A histidine on a helix of the target, a GIY-YIG domain-containing protein from Candidatus Kuenenbacteria, lay where both chains of an antibody Fv met it. Its ring could both hydrogen-bond and pack against nonpolar side chains. The structures and binding outcomes that follow were all computed, with no measurements behind them.

Target: MSYKVYLLKSELDNTYYIGYTGDIENRLEYHNNGKVKYTSKKKPWRLIGYEEYNKENEARWREYTLKHNANEHYKFIKKVAKI

Starting Fv: VH: EVKLHQSGAELVNPGASVKISCKAPGYFFDSLTTEWVKQRPGHGLEWIGEIDPGEGKTNYNEKFKDKATFTADTSSNTAYMQLSSLTSDDSAVYYCAKGIDAYWGQGTTVTVSS VL: DIELTQSPSSMYASLGERVTITCKASQDVSSYLNWFQQKPGKSPKTLIYHSNKLADGVPSRFSGSGSGQDYSLIISSLEFEDMGIYYCLQDYDGVMTFGGGTKLELK

Modelled complex:
Amino acid sequence: MSYKVYLLKSELDNTYYIGYTGDIENRLEYHNNGKVKYTSKKKPWRLIGYEEYNKENEARWREYTLKHNANEHYKFIKKVAKI
Amino acid sequence: EVKLHQSGAELVNPGASVKISCKAPGYFFDSLTTEWVKQRPGHGLEWIGEIDPGEGKTNYNEKFKDKATFTADTSSNTAYMQLSSLTSDDSAVYYCAKGIDAYWGQGTTVTVSS
Amino acid sequence: DIELTQSPSSMYASLGERVTITCKASQDVSSYLNWFQQKPGKSPKTLIYHSNKLADGVPSRFSGSGSGQDYSLIISSLEFEDMGIYYCLQDYDGVMTFGGGTKLELK
């Protein structure tokens, strides 16, 4: 099974959110049902795209990097949103 | 160029609290961790800790966990650090950063007086 | 915590000189090592991230190298505007630590 490091965009104010999951459809629904405290205020969210990884620890480490490294963060957004 | 804007300088009494703000452009505020850094003259840079504004998760340097409290307001794209029970050792310049590798605020000077 | 030891703590160098500043970590940080420049009265500015990647807008005379525990910042030809304090930072393991700094002064 694959793990996805994904990019969401708020339809409310166009902000981005990054996460990882083994089940993207279920995770997107979780955000849009208001189950994540900080994302609930900016729902609904749209899936923009993702990177795939075979191992959960690879996806987790990539998500950590994208949340802590602004240069990698920006490259990821450009790549995934094709901008 | 991305710029972080911090609140202005503070002159405060010992034992008081201050709250420093750090405002970022909205399009990446929720997806990058906000870092907080202390700089005293002659002491270099110290990492205070971080907040993930998208999930509200905090991670504190143990030296500062009883000193600093992080919050974030995603509707205003602003992160906050509250410093409590101020002493002269807390007189410093405090920086916020989004991604420790790229985006820094201009710094906020806190001076604790008698 | 991972300790970072910078060398030298201060130095003088001439315009055009090649300058090397080192940062030794107490354990392997797997290239999660960053370099910053701070000029008097200014906030830190990122020069190098992930050991050897040049940050946007940073002159190409700056470069980084190293792996494991041993890292270097290199200025190939020193310019007047390069005066300041240089710091390394590791972000390998959730608790970030800075080196003690290297003060670079022009002769």
């Amino acid at each position: 099974m694959s793990y996805k490091v994904y990019l969401l965009k708020s339809e409310l104010d166009n902000t981005y959110y990054i996460g990882y999951t083994g089940d993207i459809e279920n995770r997107l629904e979780y955000h849009n049902n208001g189950k994540v405290k900080y994302t609930s205020k900016k729902k609904p969210w749209r899936l923009i795209g993702y990177e795939e990884y075979n191992k959960e620890n690879e996806a987790r480490w990539r998500e950590y990097t994208l949340k802590h490294n602004a240069n990698e963060h920006y490259k990821f957004i450009k790549k995934v949103a094709k901008i | 160029e991305v710029k972080l804007h911090q609140s202005g300088a503070e002159l405060v009494n010992p034992g008081a609290s201050v709250k420093i703000s750090c405002k970022a452009p909205g399009y990446f505020f929720d997806s990058l961790t906000t870092e907080w850094v202390k700089q005293r003259p002659g002491h270099g840079l110290e990492w205070i800790g971080e907040i993930d504004p998208g999930e509200g998760k905090t991670n504190y340097n143990e030296k500062f966990k009883d000193k600093a409290t992080f919050t974030a307001d995603t509707s205003s794209n602003t992160a906050y650090m509250q410093l409590s029970s101020l002493t002269s050792d807390d007189s410093a310049v405090y920086y916020c950063a989004k991604g420790i590798d790229a985006y820094w605020g201009q710094g906020t000077t806190v001076t604790v007086s008698s | 915590d991972i300790e970072l030891t910078q060398s030298p703590s201060s130095m003088y160098a001439s315009l055009g000189e090649r300058v090397t500043i080192t940062c030794k970590a107490s354990q392997d940080v797997s290239s999660y090592l960053n370099w910053f420049q701070q000029k008097p009265g200014k906030s830190p500015k990122t020069l190098i991230y992930h050991s050897n990647k040049l940050a946007d807008g940073v002159p190409s005379r700056f470069s980084g190298s190293g792996s494991g525990q041993d890292y270097s910042l290199i200025i190939s030809s020193l310019e007047f505007e390069d005066m300041g304090i240089y710091y390394c930072l590791q972000d390998y393991d959730g608790v970030m630590t800075f080196g003690g700094g290297t003060k670079l002064e022009l002769k």

Numbering is sequential along each chain, and antibody residues are marked heavy-chain or light-chain. That histidine, target His68, initially touched heavy-chain Thr33 and Glu50 and light-chain Met96. Each mutant was made from and compared with the incumbent, the best design so far.

The first mutant combined heavy-chain p.Asp101Tyr and p.Tyr103Glu with light-chain p.Tyr49Asp, and predicted binding was greatly reduced. In CDR-H3, heavy-chain Asp101 had hydrogen-bonded to target Ala70 and Asn71, while heavy-chain Tyr103 rested on Ala70. Light-chain Tyr49 had lain against target Asn69 and Asn71 and bonded to Lys75. With all three replaced, no reliable complex emerged.

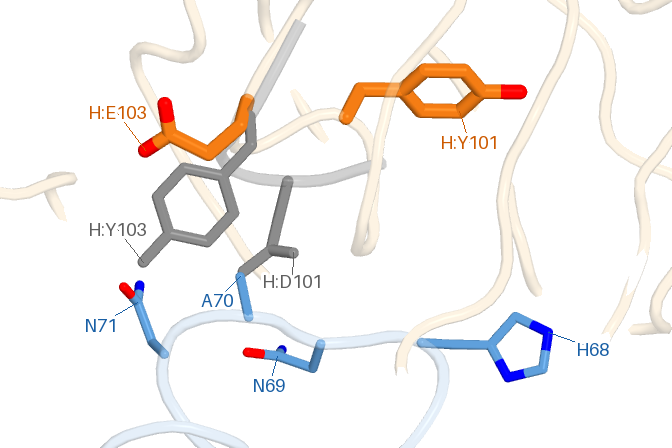
Heavy-chain p.Asp101Tyr and p.Tyr103Glu near target His68 to Asn71, with old side chains gray, new ones orange and target residues blue. These views use one predicted model apiece and draw its polar contacts as dashes; the discussion ignores those that don't recur across predictions.

Heavy-chain p.Pro53Asp and p.Lys98Ile with light-chain p.Asp91Arg were predicted to be strongly deleterious. The original residues only grazed target Tyr38, Ala70 and Tyr64, respectively, so lost contacts hardly explained why the mutant could not be placed with confidence.

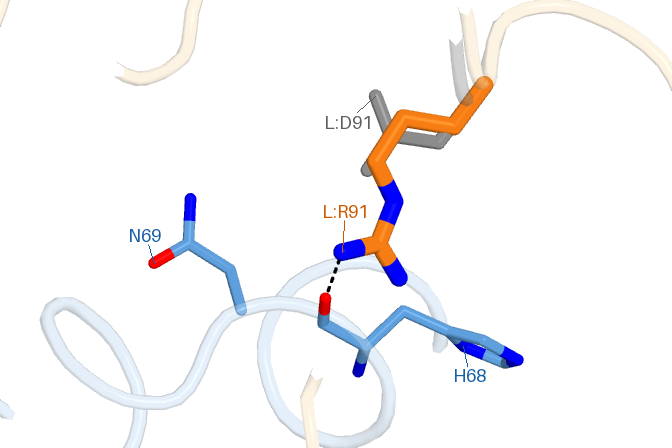
Light-chain p.Asp91Arg near target His68 and Asn69.

Predicted affinity was lower with heavy-chain p.Gly26Arg and p.Glu35Arg. Heavy-chain position 26 stayed clear of the target, while Arg35 of that chain packed on target His68 and hydrogen-bonded to Tyr64, where glutamate had scarcely reached His68. The added contacts did not account for the decline.

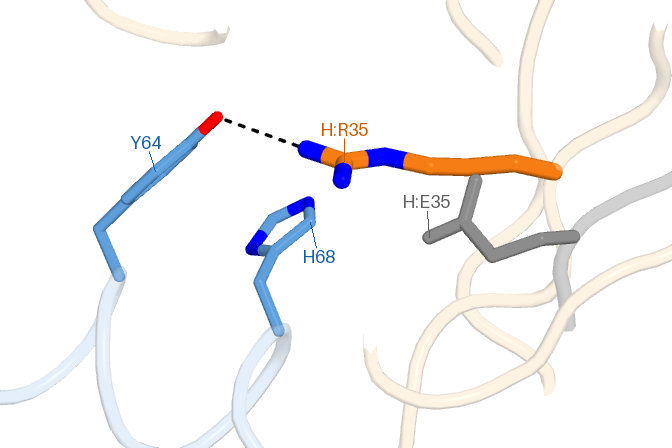
Heavy-chain p.Glu35Arg with target Tyr64 and His68.

Heavy-chain p.Asp52Leu and p.Pro53Ser, in CDR-H2, were expected to help. Leucine gave up aspartate's salt bridge to target Lys67 and packed against that lysine instead, plausibly along its hydrocarbon stem. Serine made no lasting contact. Nearby, heavy-chain Glu55 traded a hydrogen bond to target Tyr17 for packing on Tyr38. Both edits entered the incumbent.

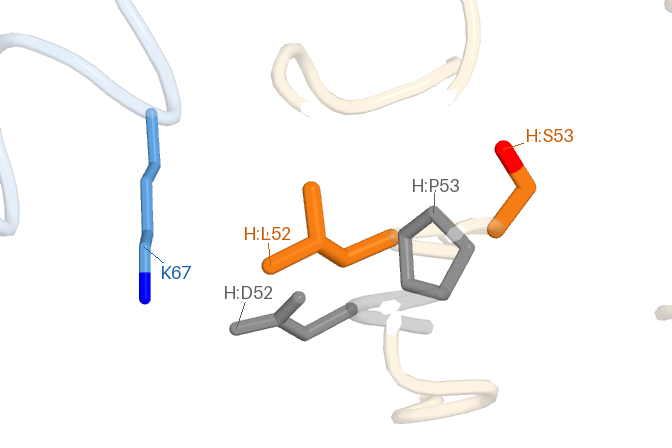
Heavy-chain p.Asp52Leu and p.Pro53Ser beside target Lys67.

The mutant carrying heavy-chain p.Leu32Met and p.Asp101Trp was expected to be a much weaker binder. The leucine had nestled among target His68, Ala70 and His73, and the aspartate had bonded along Asn69 to Asn71. No credible binding mode remained, perhaps because tryptophan was too bulky there, though methionine may have contributed.

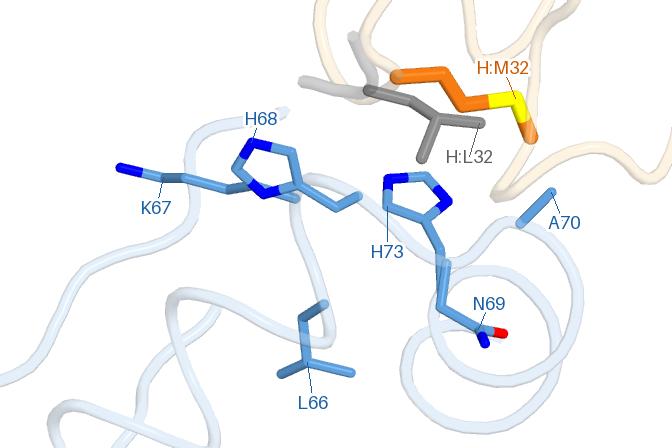
Heavy-chain p.Leu32Met, laid onto the incumbent's pose, near target His68, Ala70 and His73.

Heavy-chain p.Asp30His with light-chain p.Tyr49His was expected to hurt. The heavy-chain histidine touched target Thr15 but forfeited a salt bridge to Lys42. The shorter light-chain ring kept target Asn71 but lost Glu72 and the hydrogen bond to Lys75. Light-chain Lys53 also lost its salt bridge to target Glu72.

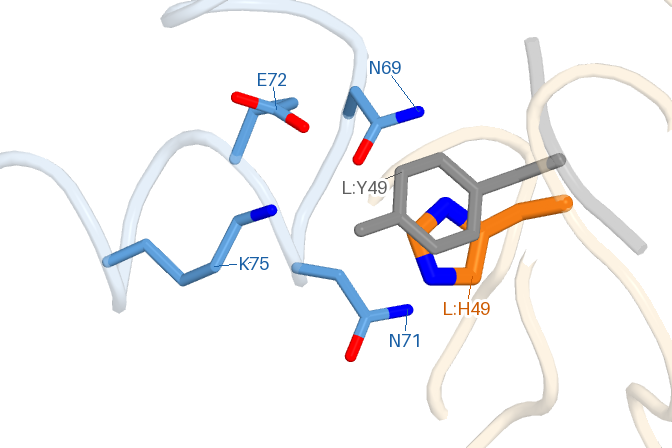
Light-chain p.Tyr49His with target Asn71, Glu72 and Lys75.

With light-chain p.Tyr32Phe and p.Tyr49Ser, predicted binding was reduced. Phenylalanine packed on target Trp61 and Tyr64 but lacked the hydroxyl for tyrosine's hydrogen bond to Trp61. Serine merely brushed target Asn69, abandoning Asn71, Glu72 and Lys75. Either loss could have mattered.

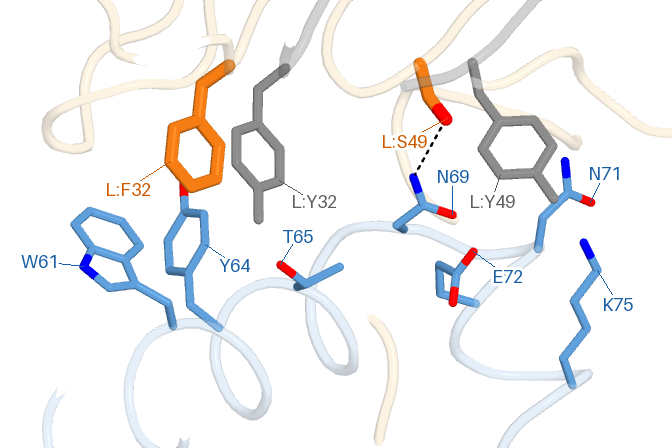
Light-chain p.Tyr32Phe and p.Tyr49Ser with target Trp61, Tyr64, Asn71 and Lys75.

Heavy-chain p.Asp101Asn and light-chain p.Asp93Ser were predicted to be deleterious. Asparagine held on to target Asn69 and the Ala70 backbone but lost Asn71, possibly because its amide replaced an acceptor oxygen with a donor. The serine just reached target Tyr64, where aspartate had made no steady contact.

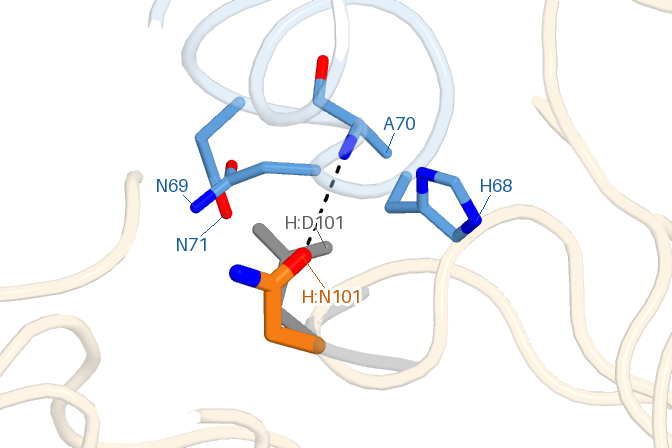
Heavy-chain p.Asp101Asn beside target Asn69, Ala70 and Asn71.

Predicted affinity was higher with heavy-chain p.Ile100Arg and light-chain p.Gly94Arg. The isoleucine had barely met target His68, whereas its replacement formed a backbone-to-backbone hydrogen bond with it, suggesting that CDR-H3 sat more favorably. The light-chain arginine lost glycine's backbone bond to target Tyr64 and gained no stable contact. Both were carried forward.

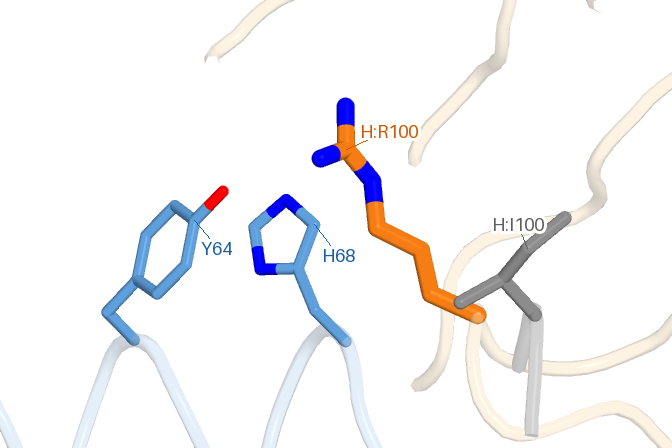
Heavy-chain p.Ile100Arg with target Tyr64 and His68.

Heavy-chain p.Arg100Val and p.Asp101Ala were expected to hurt severely. The arginine's backbone had bonded to target His68 and the aspartate to Ala70 and Asn71. With these neighboring anchors changed together, the Fv found no dependable placement.

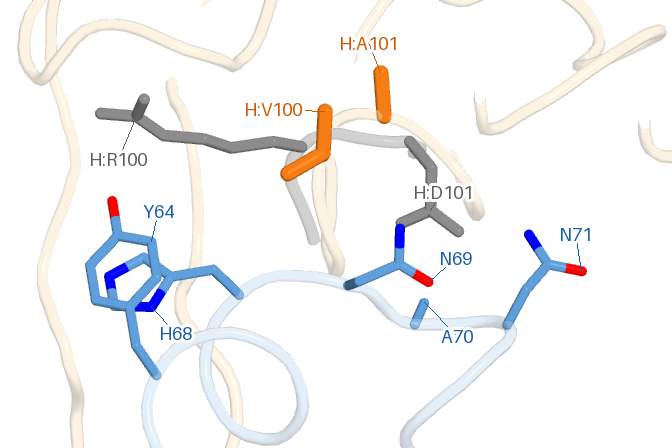
Heavy-chain p.Arg100Val and p.Asp101Ala, laid onto the incumbent's pose, near target His68 to Asn71.

For heavy-chain p.Arg100Ile with p.Asp101Asn, predicted affinity was far lower. Isoleucine preserved the backbone bond to target His68, so that bond did not require arginine. Asparagine retained hydrogen bonds to target Ala70 and Asn71 but lost the packing along Asn69 to Asn71, which seemed only a partial explanation for so large a drop.

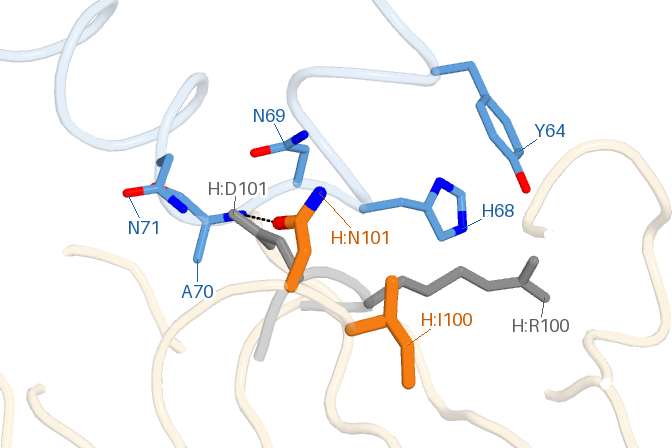
Heavy-chain p.Arg100Ile and p.Asp101Asn near target Tyr64, His68 and Asn71.

Heavy-chain p.Thr33Asn with light-chain p.Asp56Ser was expected to give a weaker binder. Asparagine kept threonine's bonds to the target Lys67 backbone and its packing on His68, and added a hydrogen bond to His68. The light-chain position was peripheral before and after. These contacts left the result unexplained.

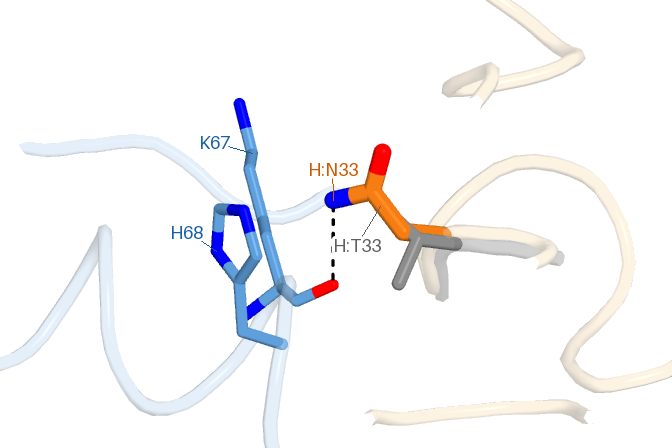
Heavy-chain p.Thr33Asn with target Lys67 and His68.

Predicted binding was sharply reduced by heavy-chain p.Asp30Pro, p.Glu50Ile and p.Leu52Phe. Proline could not supply the salt bridge to target Lys42, nor isoleucine the hydrogen bond to His68, and phenylalanine brought extra bulk beside Lys67. The modelled complex was too uncertain to show new contacts.

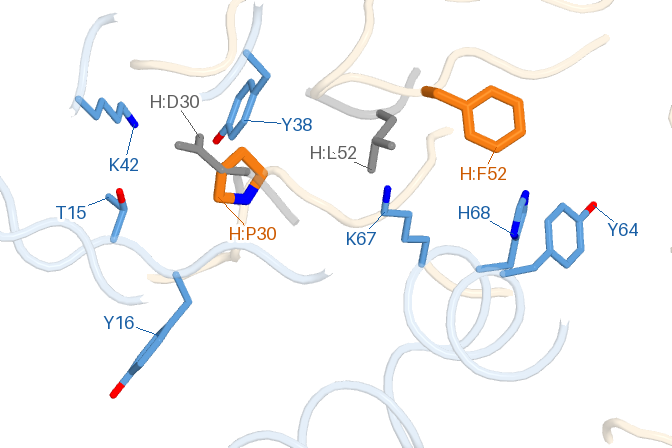
Heavy-chain p.Asp30Pro and p.Leu52Phe near target Lys42, Lys67 and His68.

Heavy-chain p.Ser53Pro, p.Asp101Ala and p.Ala102Gly were predicted to be beneficial. The restored proline stayed off the target, alanine surrendered aspartate's contacts with target Asn69 to Asn71, and glycine lightly touched Ala70. Meanwhile, heavy-chain Arg100 packed on target His68 and heavy-chain Thr74 gained a backbone bond to Lys42. The same alanine had fared poorly beside valine, so its effect appeared to depend on context; glycine perhaps let the loop resettle. This mutant became the incumbent.

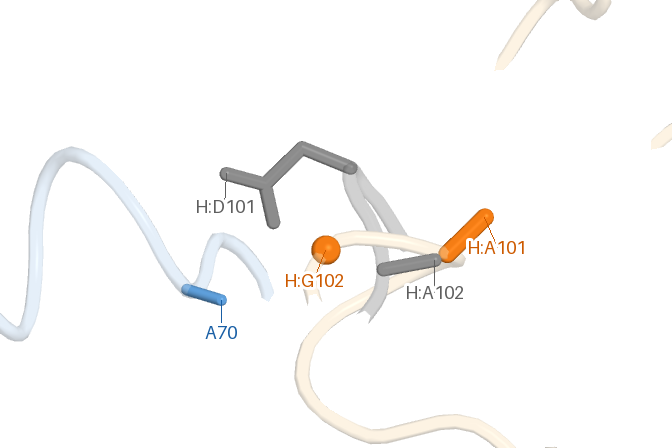
Heavy-chain p.Asp101Ala and p.Ala102Gly near target Ala70, with the old binder laid onto the new pose.

With light-chain p.Asp93Ser and p.Met96Leu, predicted binding was improved. Neither CDR-L3 position held a steady target contact before or after, but heavy-chain Arg100 gained a hydrogen bond to target Tyr64 and a backbone-to-backbone bond with Ala70. The benefit was therefore probably indirect, through the seating of CDR-H3. Both edits were kept.

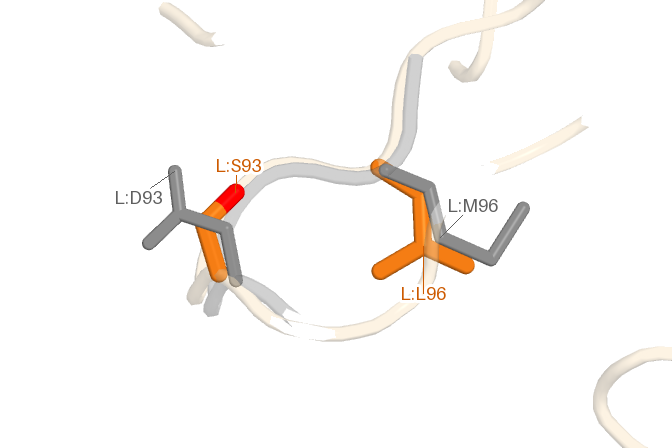
Light-chain p.Asp93Ser and p.Met96Leu, with no target residue close enough to be drawn.

Heavy-chain p.Tyr27Phe and p.Gly99Glu with light-chain p.Tyr49Val were predicted to be highly deleterious, and no convincing complex formed. Heavy-chain Tyr27 had packed and paired backbones with target Tyr16, which phenylalanine could in principle also do. Likelier causes were crowding by glutamate where glycine had skirted target His68 and Ala70, or loss of the light-chain tyrosine's reach to Asn71, Glu72 and Lys75.

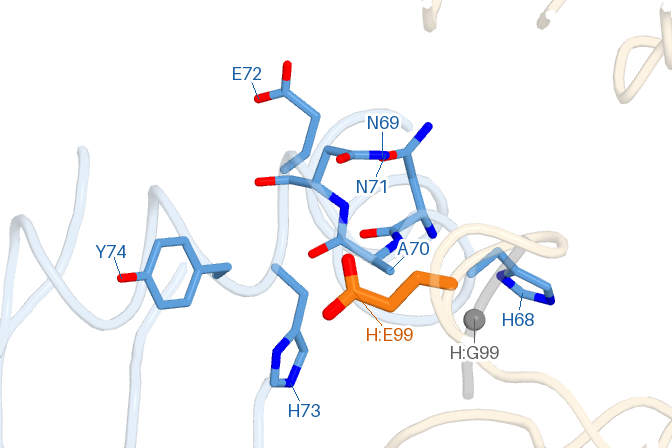
Heavy-chain p.Gly99Glu, laid onto the incumbent's pose, near target His68 to Tyr74.

The best design overall carried heavy-chain p.Asp52Leu, p.Ile100Arg, p.Asp101Ala and p.Ala102Gly, and light-chain p.Asp93Ser, p.Gly94Arg and p.Met96Leu. Its interface was modelled with confidence, and it was expected to be a much stronger binder than the starting Fv.

Final Fv: VH: EVKLHQSGAELVNPGASVKISCKAPGYFFDSLTTEWVKQRPGHGLEWIGEILPGEGKTNYNEKFKDKATFTADTSSNTAYMQLSSLTSDDSAVYYCAKGRAGYWGQGTTVTVSS VL: DIELTQSPSSMYASLGERVTITCKASQDVSSYLNWFQQKPGKSPKTLIYHSNKLADGVPSRFSGSGSGQDYSLIISSLEFEDMGIYYCLQDYSRVLTFGGGTKLELK

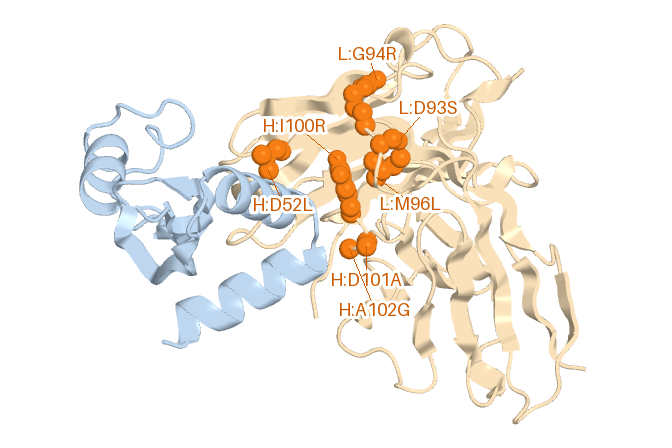
The final complex, with the target pale blue, the binder pale orange and side chains that differ from the start as orange spheres.

The predictions favored a binder that gripped target Lys67 to Ala70 through backbone hydrogen bonds and close packing. On the heavy chain, that meant leucine at 32 and threonine at 33 against target His68, and leucine at 52 on target Lys67, with heavy-chain Glu55 supplying the salt bridge. They favored heavy-chain arginine at 100, reaching target Tyr64, followed by small residues at 101 and 102.

Around this core, the favored designs kept heavy-chain Tyr27 on target Tyr16, heavy-chain Asp30 opposite target Lys42 and light-chain Lys53 opposite target Glu72. They also kept light-chain tyrosines at 32 and 49, whose rings and hydroxyls served target Trp61 and the Asn71 to Lys75 patch. The predictions argued against shortening light-chain Tyr49, putting aromatics or asparagine at heavy-chain 101, or treating an extra hydrogen bond as a sure gain. Because every mutant combined edits, these preferences were best supported as combinations.